The binder covers one side of a metal transporter from Bacillaceae, possibly a single domain of the protein. This surface combines an exposed β-strand near the N-terminus with parts of a neighbouring strand, a helix and the C-terminal tail.

Target sequence: MATVKFQLEPLTCPSCVHKIEKALNKMDGVEEAKVLFNSSKVKATFHEETVSAEKLQETIEKLGYPVID

Starting nanobody (VHH) sequence: QVQLQESGGGLVQAGGSLRLSCAASGHAQSIWITGWFRQAPGKEREFVGAIDLRDGTTSYADSVKDRFTISRDNAKNTVYLEMNNLKPEDTAVYYCAATLIWVEQAYLAVFYKYWGQGTQVTVSS

The two are predicted to dock like this:
């Protein structure tokens, strides 16, 4: 298992937290995903043999939340 | 959009010291973690150590712990690997690598997006 943090552009609404967490937590291989609203980061723990950090990032960006990369 | 350049490799006698440099350019301020890896001929690449450039936290492989120290100069976008009490088994090509995301398992090469060209370190007995 691996744990990563993504830095997002500043989040402006609390409902973004739920949207991102729900999408990531339902992905196969994701053990836990948590949005740190005050710092605009996403912390994810996942099985790297099942899902990649790149796929997690793509998912966040497809929801409309750019990752600073 | 990040370029890494290692320098400082060379030939040194056992028990000696070297300092390697990893100079970053391009979007260097976006780097979260810089790692050092090495590869000896005929062996798999192995983790040496890493530094979190935002909080200064370092980690090391057990084989180099207490002999190697990683430091940084953020103004120069440069990370250093100080190698002391070198042994012949430290002979390898040393690579620096960078990731723009934070990763807890910084020893895993797969999370490093950008890599330098490598610098040869040879430790003679």
């Amino acid at each position: 298992m691996a744990t990563v943090k993504f830095q997002l552009e500043p989040l402006t609404c609390p409902s973004c937290v739920h949207k991102i967490e729900k999408a990531l937590n339902k992905m196969d291989g994701v053990e836990e995903a948590k949005v740190l609203f005050n710092s605009s980061k996403v912390k994810a723990t996942f099985h790297e043999e099942t899902v990649s950090a790149e796929k997690l990032q793509e998912t966040i960006e497809k929801l409309g939340y750019p990752v600073i990369d | 959009q990040v370029q890494l350049q290692e320098s400082g490799g060379g030939l040194v006698q056992a028990g000696g010291s070297l300092r390697l440099s990893c100079a970053a350019s391009g979007h260097a301020q976006s780097i979260w973690i810089t790692g050092w890896f090495r590869q000896a001929p005929g062996k798999e690449r192995e983790f040496v150590g890493a530094i979190d450039l935002r909080d200064g936290t370092t980690s090391y492989a057990d084989s180099v712990k207490d002999r190697f120290t990683i430091s940084r100069d953020n103004a120069k976008n440069t990370v250093y690997l100080e190698m002391n009490n070198l042994k012949p088994e430290d002979t390898a090509v040393y690579y620096c690598a960078a990731t723009l995301i934070w990763v807890e398992q910084a020893y895993l090469a797969v999370f490093y997006k950008y890599w330098g060209q490598g610098t040869q370190v040879t430790v003679s007995s």

Numbering runs sequentially along each chain, without an antibody scheme. All structures and binding outcomes here are computational predictions, and none has been measured.

Initially, the binder's CDR3 loop lies along the target strand, where Trp102 and Glu104 pair through backbone hydrogen bonds with target Lys5 and Thr3, respectively. Binder Ile101, Val103 and Phe111 gather around target Val4, while Trp32 in CDR1 rests against target Lys5 and Lys41. Each mutant changes the binder and is compared with the baseline, the best design so far.

## Mutant 1

What do p.Arg54Leu in CDR2 and p.Val103Asn in CDR3 do together?

Result: The mutant is predicted to bind much more weakly, with no reliable pose. In the baseline, Arg54 only grazes target Gln7, whereas Val103 packs against target Val4. Putting a polar amide at that hydrophobic contact may be costly, but neither change is tested alone.

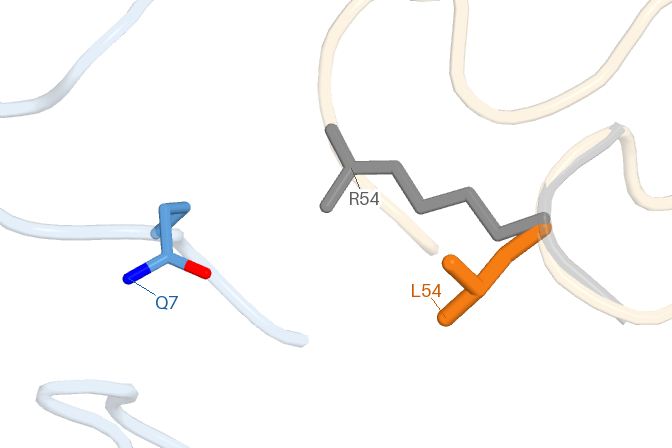
The p.Arg54Leu change near target Gln7, overlaid on the earlier pose, with the old side chain gray, the new one orange and target residues blue. In every panel, a dashed line is a polar contact in that particular model; the description keeps to bonds found in a majority of the models.

## Mutant 2

How does the combination of p.Arg54Lys, p.Trp102Ile and p.Phe111Val fare?

Result: Predicted binding is far weaker, and no dependable pose emerges. Trp102 normally covers target Thr3, Val4 and Lys5, and Phe111 covers target Ala2, Val4, Phe46 and Ala53. Shrinking both rings plausibly removes too much packing, while position 54 keeps its charge.

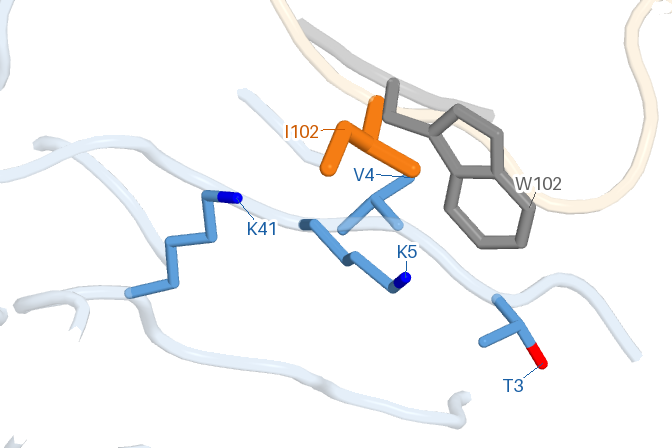
The p.Trp102Ile change overlaid on the earlier pose, with target Thr3, Val4, Lys5 and Lys41.

## Mutant 3

What follows from p.Leu100Ala, p.Gln105Asn and p.Leu108Lys in CDR3?

Result: This mutant is expected to bind much more weakly and cannot be placed with confidence. Originally, Leu100 leans on target Asp69, Leu108 brushes target Glu48, and Gln105 touches target Ala2 while hydrogen-bonding to the Thr3 backbone. Any of the three changes could be responsible.

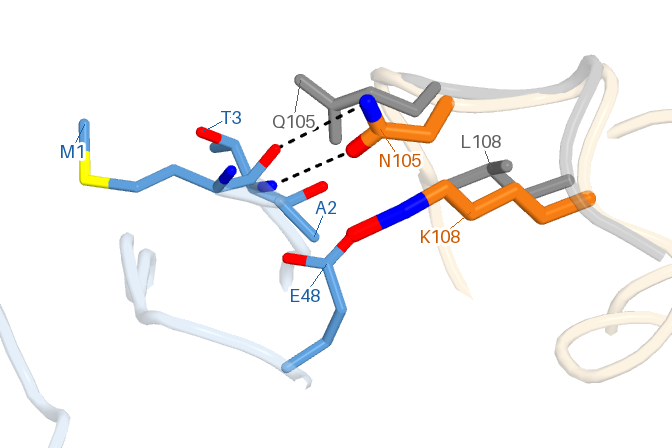
The p.Gln105Asn and p.Leu108Lys changes with target Met1, Ala2, Thr3 and Glu48.

## Mutant 4

What happens with p.Arg54Phe, p.Val103Pro and p.Phe111Leu?

Result: Much weaker binding is predicted, with an uncertain pose. Proline could distort the backbone between the two binder residues that pair with the target strand. Leucine also offers target Val4 and Phe46 less surface than Phe111 does, and phenylalanine puts a nonpolar ring near target Gln7. Their effects cannot be separated.

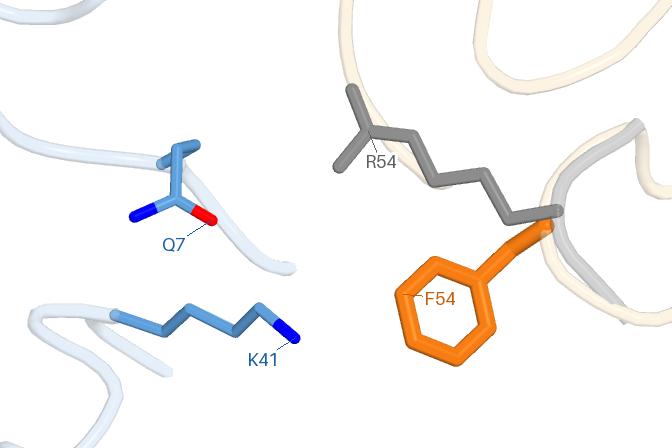
The p.Arg54Phe change overlaid on the earlier pose, with target Gln7 and Lys41.

## Mutant 5

What does p.Gln105Asn do alone?

Result: This single change is predicted to weaken binding greatly, leaving no trustworthy pose. Asparagine keeps the amide but is one methylene shorter, so it may fail to reach the backbone of target Thr3. The change would be enough to account for mutant 3, whose other changes therefore remain unjudged.

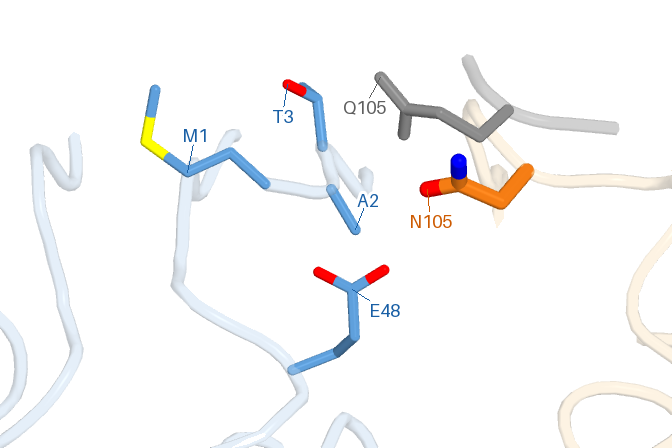
The p.Gln105Asn change with target Met1, Ala2, Thr3 and Glu48.

## Mutant 6

How does the binder respond to p.Ile101Arg with p.Phe111Trp?

Result: It is predicted to bind far more weakly, without a convincing pose. Ile101 ordinarily sits against target Val4 and Phe6, a nonpolar patch likely to disfavor a charge. Tryptophan may also crowd the space Phe111 fills beside target Ala53.

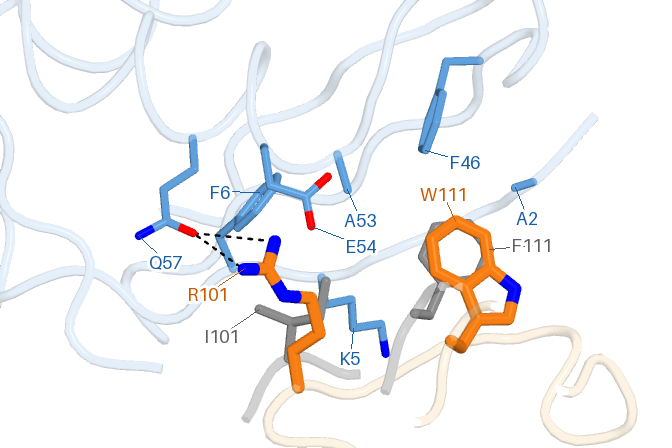
The p.Phe111Trp and p.Ile101Arg changes near target Ala2, Phe6, Phe46 and Ala53.

## Mutant 7

What is the effect of p.Leu100Thr, p.Val103Asn and p.Phe111Leu?

Result: Computed binding is much weaker, and the pose is unresolved. Two residues that pack on target Val4 change at once, one becoming polar and the other smaller. That may erode the hydrophobic core of the interface, obscuring whatever threonine does beside target Asp69.

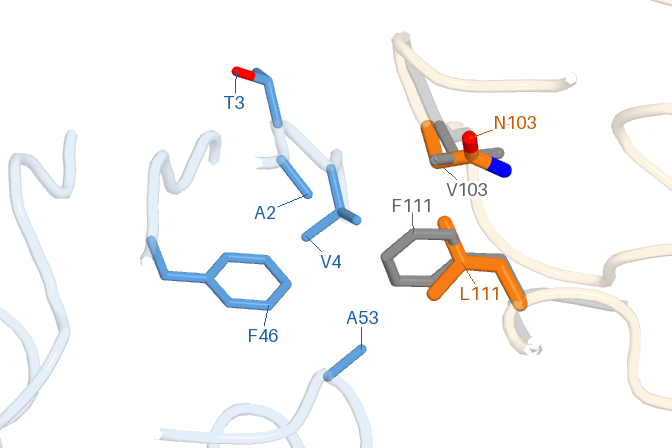
The p.Phe111Leu and p.Val103Asn changes overlaid on the earlier pose, with target Ala2, Thr3, Val4, Phe46 and Ala53.

## Mutant 8

What does p.Leu100Glu do on its own?

Result: The mutant is predicted to bind more weakly. Like leucine, glutamate lies against target Asp69, but it brings a negative charge close to another. Repulsion is the likely cause, and the starting design remains the baseline.

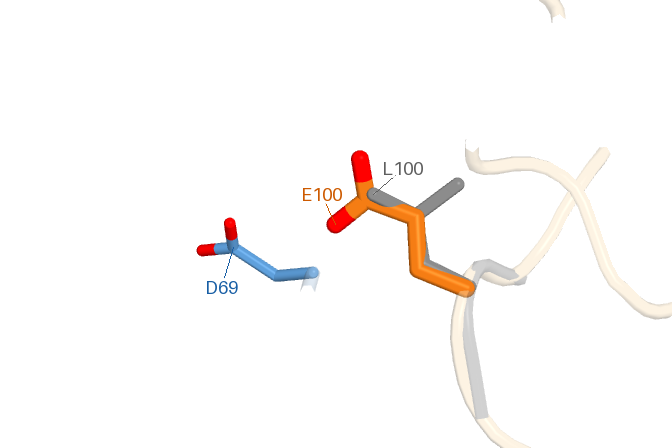
The p.Leu100Glu change beside target Asp69.

## Mutant 9

How do p.Ser30His in CDR1 and p.Val110Lys in CDR3 affect binding?

Result: Tighter binding is predicted, and both changes enter the baseline. Neither original residue has a lasting target contact. Now His30 rests on target Ile68 and Lys110 forms a salt bridge with target Glu48. These additions probably outweigh a new approach of binder Arg54 to the similarly charged target Lys41, though their individual shares are unknown.

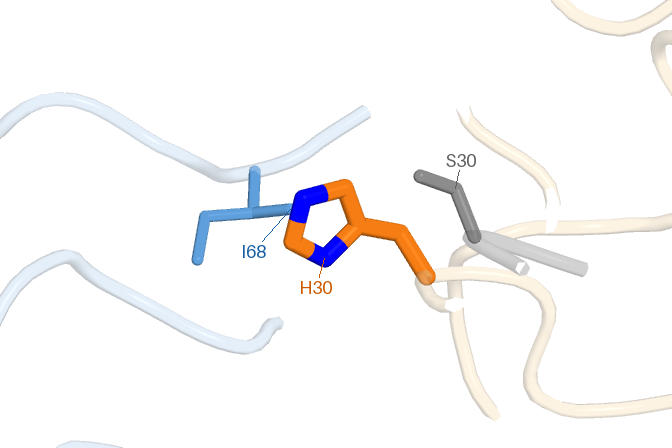
The p.Ser30His change beside target Ile68.

## Mutant 10

What comes of p.Thr57Glu in CDR2 with p.Leu100Thr and p.Ala106Val in CDR3?

Result: The mutant is predicted to bind more tightly, so all three changes carry forward. Thr100 keeps leucine's contact with target Asp69 and adds a hydrogen bond, a natural pairing of hydroxyl and carboxylate. Binder His30 gains a hydrogen bond to the Asp69 backbone, and Lys110 now also packs against target Glu48. Positions 57 and 106 have no steady target contact before or after, making Thr100 a plausible but unproven contributor.

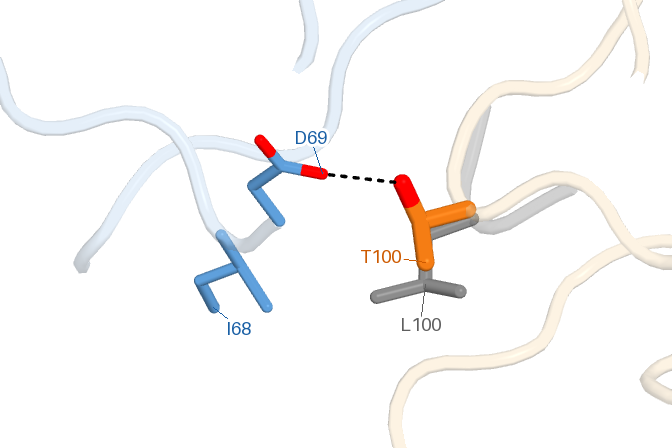
The p.Leu100Thr change with target Ile68 and Asp69.

## Mutant 11

Where do p.Ile101Tyr and p.Val103Gln leave the design?

Result: It is expected to bind much more weakly. Tyr101 retains contact with target Val4 and Phe6 and reaches Ala53, but Gln103 only skims target Thr3 and Val4. Binder Arg54, Thr100 and Gln105 lose their respective hydrogen bonds to target Gln7, Asp69 and the Thr3 backbone. Such scattered losses suggest that the binder sits differently.

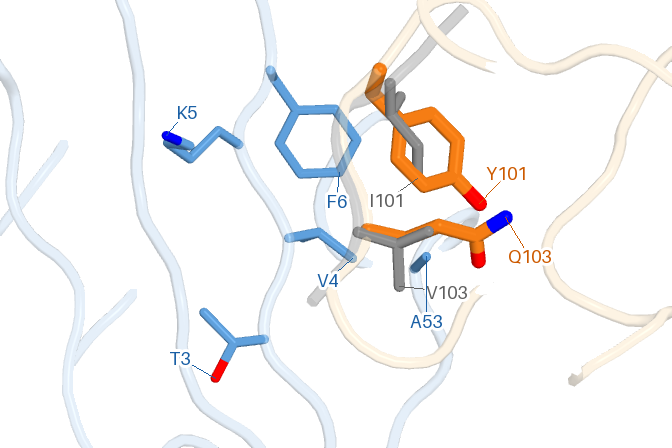
The p.Ile101Tyr and p.Val103Gln changes with target Thr3, Val4, Lys5, Phe6 and Ala53.

## Mutant 12

What is the outcome of p.Arg54Thr plus p.Gln105Arg?

Result: Predicted binding is about the same, and the baseline stays. Thr54 gives up both the hydrogen bond to target Gln7 and the like-charge approach to Lys41. Arg105 trades glutamine's contacts for a hydrogen bond to the target Met1 backbone and a salt bridge with Glu48, while binder Val103, Lys110 and Phe111 each lose some packing. Gains and losses seem to cancel, with the long arginine finding partners that asparagine may not reach.

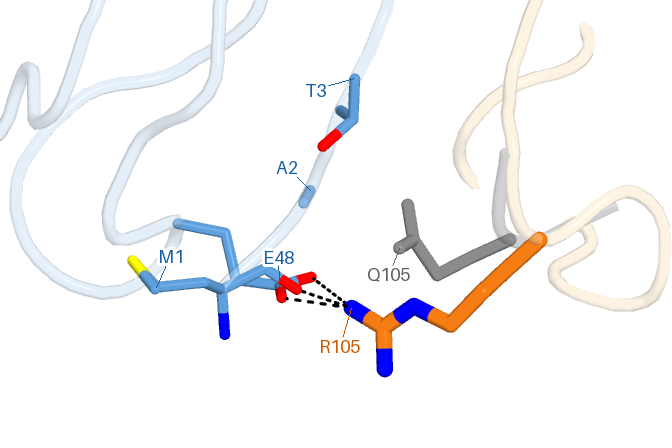
The p.Gln105Arg change with target Met1, Ala2, Thr3 and Glu48.

## Mutant 13

What does p.Leu108Asp do by itself?

Result: This mutant is predicted to bind more tightly and becomes the baseline. Leucine scarcely meets target Glu48, and aspartate puts a like charge near it, so the local contact does not explain the gain. Binder Phe111 regains packing against target Val4, which hints at an indirect effect on the loop.

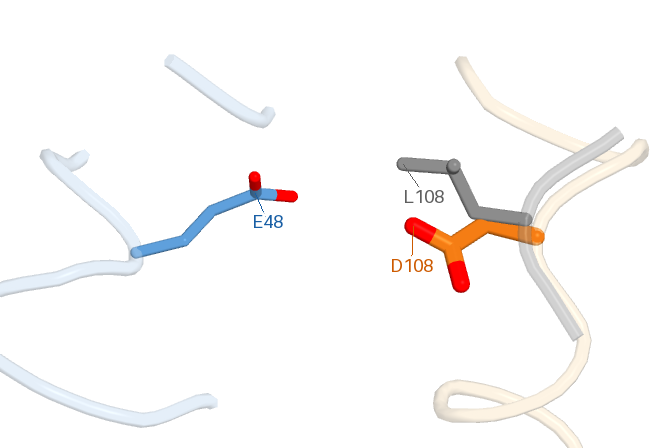
The p.Leu108Asp change near target Glu48.

## Mutant 14

How do p.His30Tyr and p.Thr100Lys perform together?

Result: Far weaker binding is predicted. Tyr30 still touches target Ile68 but lacks histidine's hydrogen bond to the Asp69 backbone. Lys100 packs on target Asp69 and bonds to its backbone in place of threonine's hydrogen bond, yet forms no salt bridge. An opposite charge nearby does not guarantee a useful pairing.

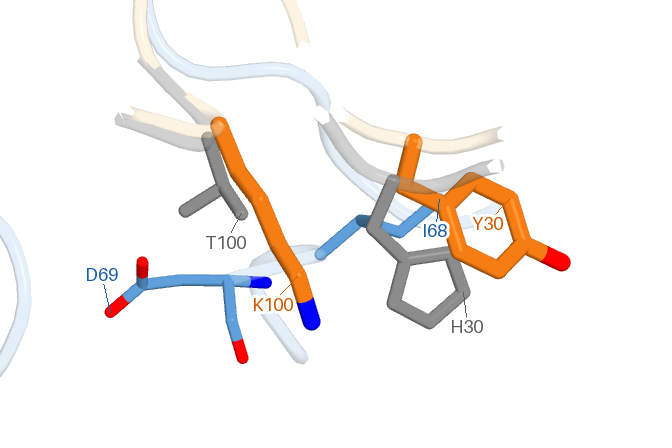
The p.Thr100Lys and p.His30Tyr changes with target Ile68 and Asp69.

## Mutant 15

What about p.His30Tyr with p.Arg54Glu and p.Thr99Arg?

Result: The mutant is predicted to bind much more weakly, and its placement is unreliable. The changes remove side chains that hydrogen-bond to target Asp69 and Gln7. Thr99 has no regular target contact, so a bulky arginine there might disturb the loop itself, but the cause is unresolved.

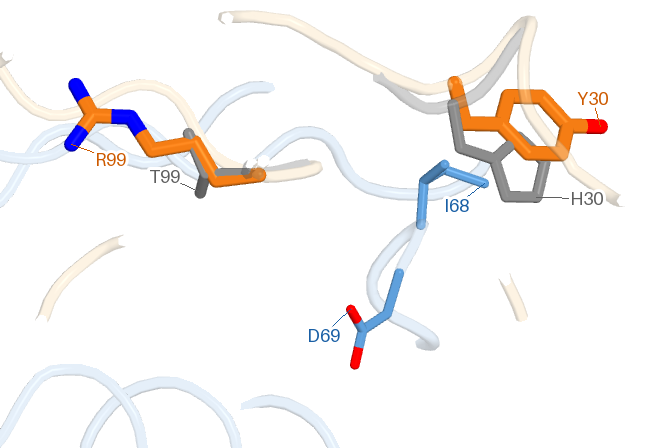
The p.His30Tyr and p.Thr99Arg changes overlaid on the earlier pose, with target Ile68 and Asp69.

## Mutant 16

What results from p.Gln29Glu, p.His30Tyr and p.Ile101Phe?

Result: Binding is predicted to be essentially unchanged, so none is kept. Position 29 stays out of contact, and Tyr30 packs on target Ile68 and Asp69 without the hydrogen bond. Phe101 covers target Val4 and Phe6 as isoleucine does, although binder Phe111 slips off Val4. Tolerance of Tyr30 here casts more suspicion on its companion changes in mutants 14 and 15.

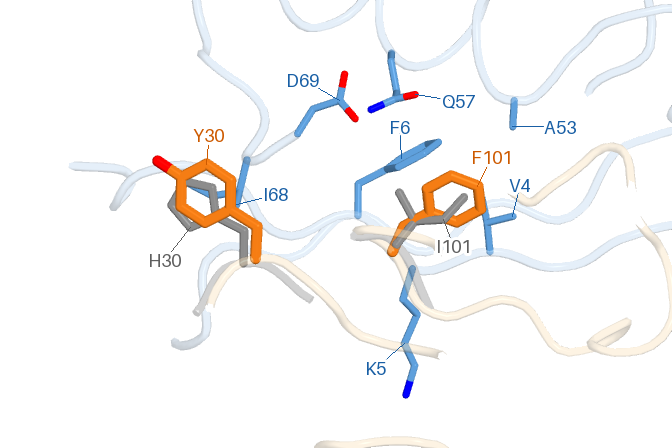
The p.Ile101Phe and p.His30Tyr changes near target Val4, Phe6, Ile68 and Asp69.

## Mutant 17

What do p.Glu104Asp and p.Tyr114Arg bring?

Result: The pair leaves predicted binding roughly level and is not adopted. Asp104 preserves backbone pairing with target Thr3 and also touches Ala2, while Arg114 loses tyrosine's faint contact with target Asp69. Binder Gln105 moves its hydrogen bond from the target Thr3 backbone to that of Met1, and Phe111 leaves target Val4 and Ala53. The interface appears to absorb this rearrangement.

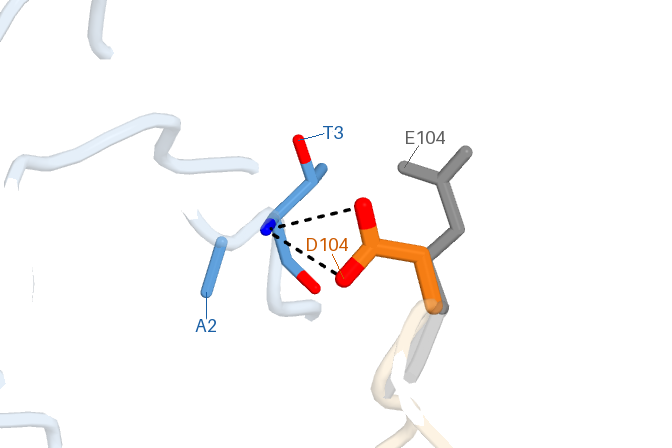
The p.Glu104Asp change with target Ala2 and Thr3.

## Mutant 18

How does p.Glu104Gln compare with the baseline?

Result: It is predicted to bind about as tightly, and Glu104 is retained. Glutamine loses the side-chain hydrogen bond to target Thr3 but keeps the packing and backbone pairing. This suggests that the main chain matters more here than the charge.

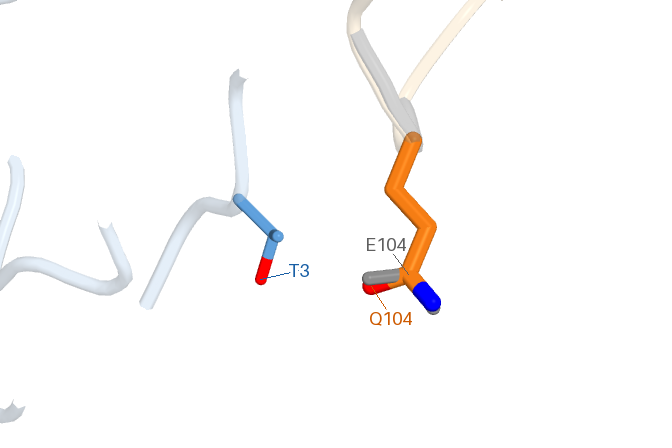
The p.Glu104Gln change beside target Thr3.

## Mutant 19

What is the combined effect of p.Ile101Phe, p.Phe111Tyr and p.Tyr114Phe?

Result: No clear difference in binding is predicted, and the baseline stands. Phe101 again covers target Val4 and Phe6. Tyr111 stays on target Ala53 but exchanges packing on Ala2 and Val4 for a hydrogen bond to Glu48, apparently an even trade. Phe114 loses only a marginal contact with target Asp69.

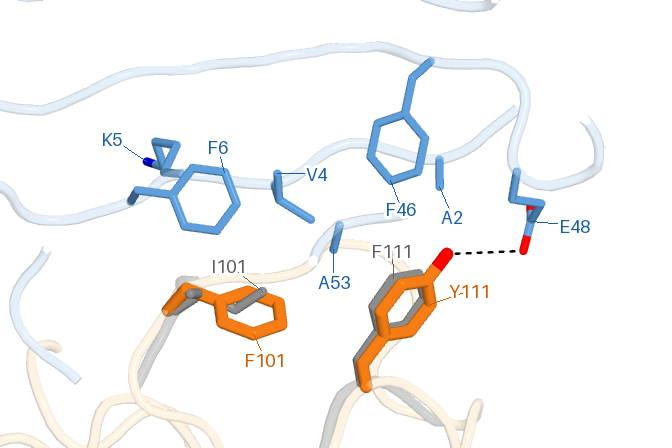
The p.Phe111Tyr and p.Ile101Phe changes near target Ala2, Val4, Phe6, Phe46, Glu48 and Ala53.

## The final design

Mutant 13 is the best overall, carrying p.Ser30His, p.Thr57Glu, p.Leu100Thr, p.Ala106Val, p.Leu108Asp and p.Val110Lys. It is predicted to bind much more tightly than the starting design, with a confidently modelled interface.

Final sequence: QVQLQESGGGLVQAGGSLRLSCAASGHAQHIWITGWFRQAPGKEREFVGAIDLRDGETSYADSVKDRFTISRDNAKNTVYLEMNNLKPEDTAVYYCAATTIWVEQVYDAKFYKYWGQGTQVTVSS

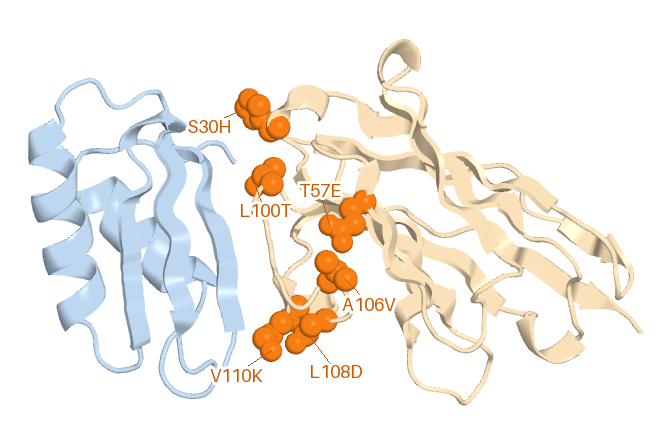
The final complex, with the target pale blue, the binder pale orange and side chains that differ from the start as orange spheres.

## What this target wants

The predictions favor a CDR3 that pairs with target Thr3 and Lys5 through the backbones of binder residues 104 and 102. Around target Val4 and Phe6 they favor hydrophobic side chains: isoleucine or phenylalanine at 101, tryptophan at 102, valine at 103, and phenylalanine or tyrosine at 111. Position 104 accepts glutamate, glutamine or aspartate, whereas 105 seems to need a long polar side chain. Trp32, never varied, covers target Lys5 and Lys41.

At the edges, the favored design offers His30 to target Ile68 and Asp69, the small hydroxyl side chain of Thr100 to Asp69, and Lys110 to Glu48. Binder Lys113 adds a salt bridge with Asp69. Asp108 is also favored, for reasons its direct contact does not reveal.

The clearest things to avoid are asparagine at 105 and glutamate at 100, each predicted to weaken binding on its own. Lysine at 100, arginine or tyrosine at 101, polar residues or proline at 103, smaller side chains at 102 or 111, and tryptophan at 111 also look unfavorable, though that evidence comes only from combined changes.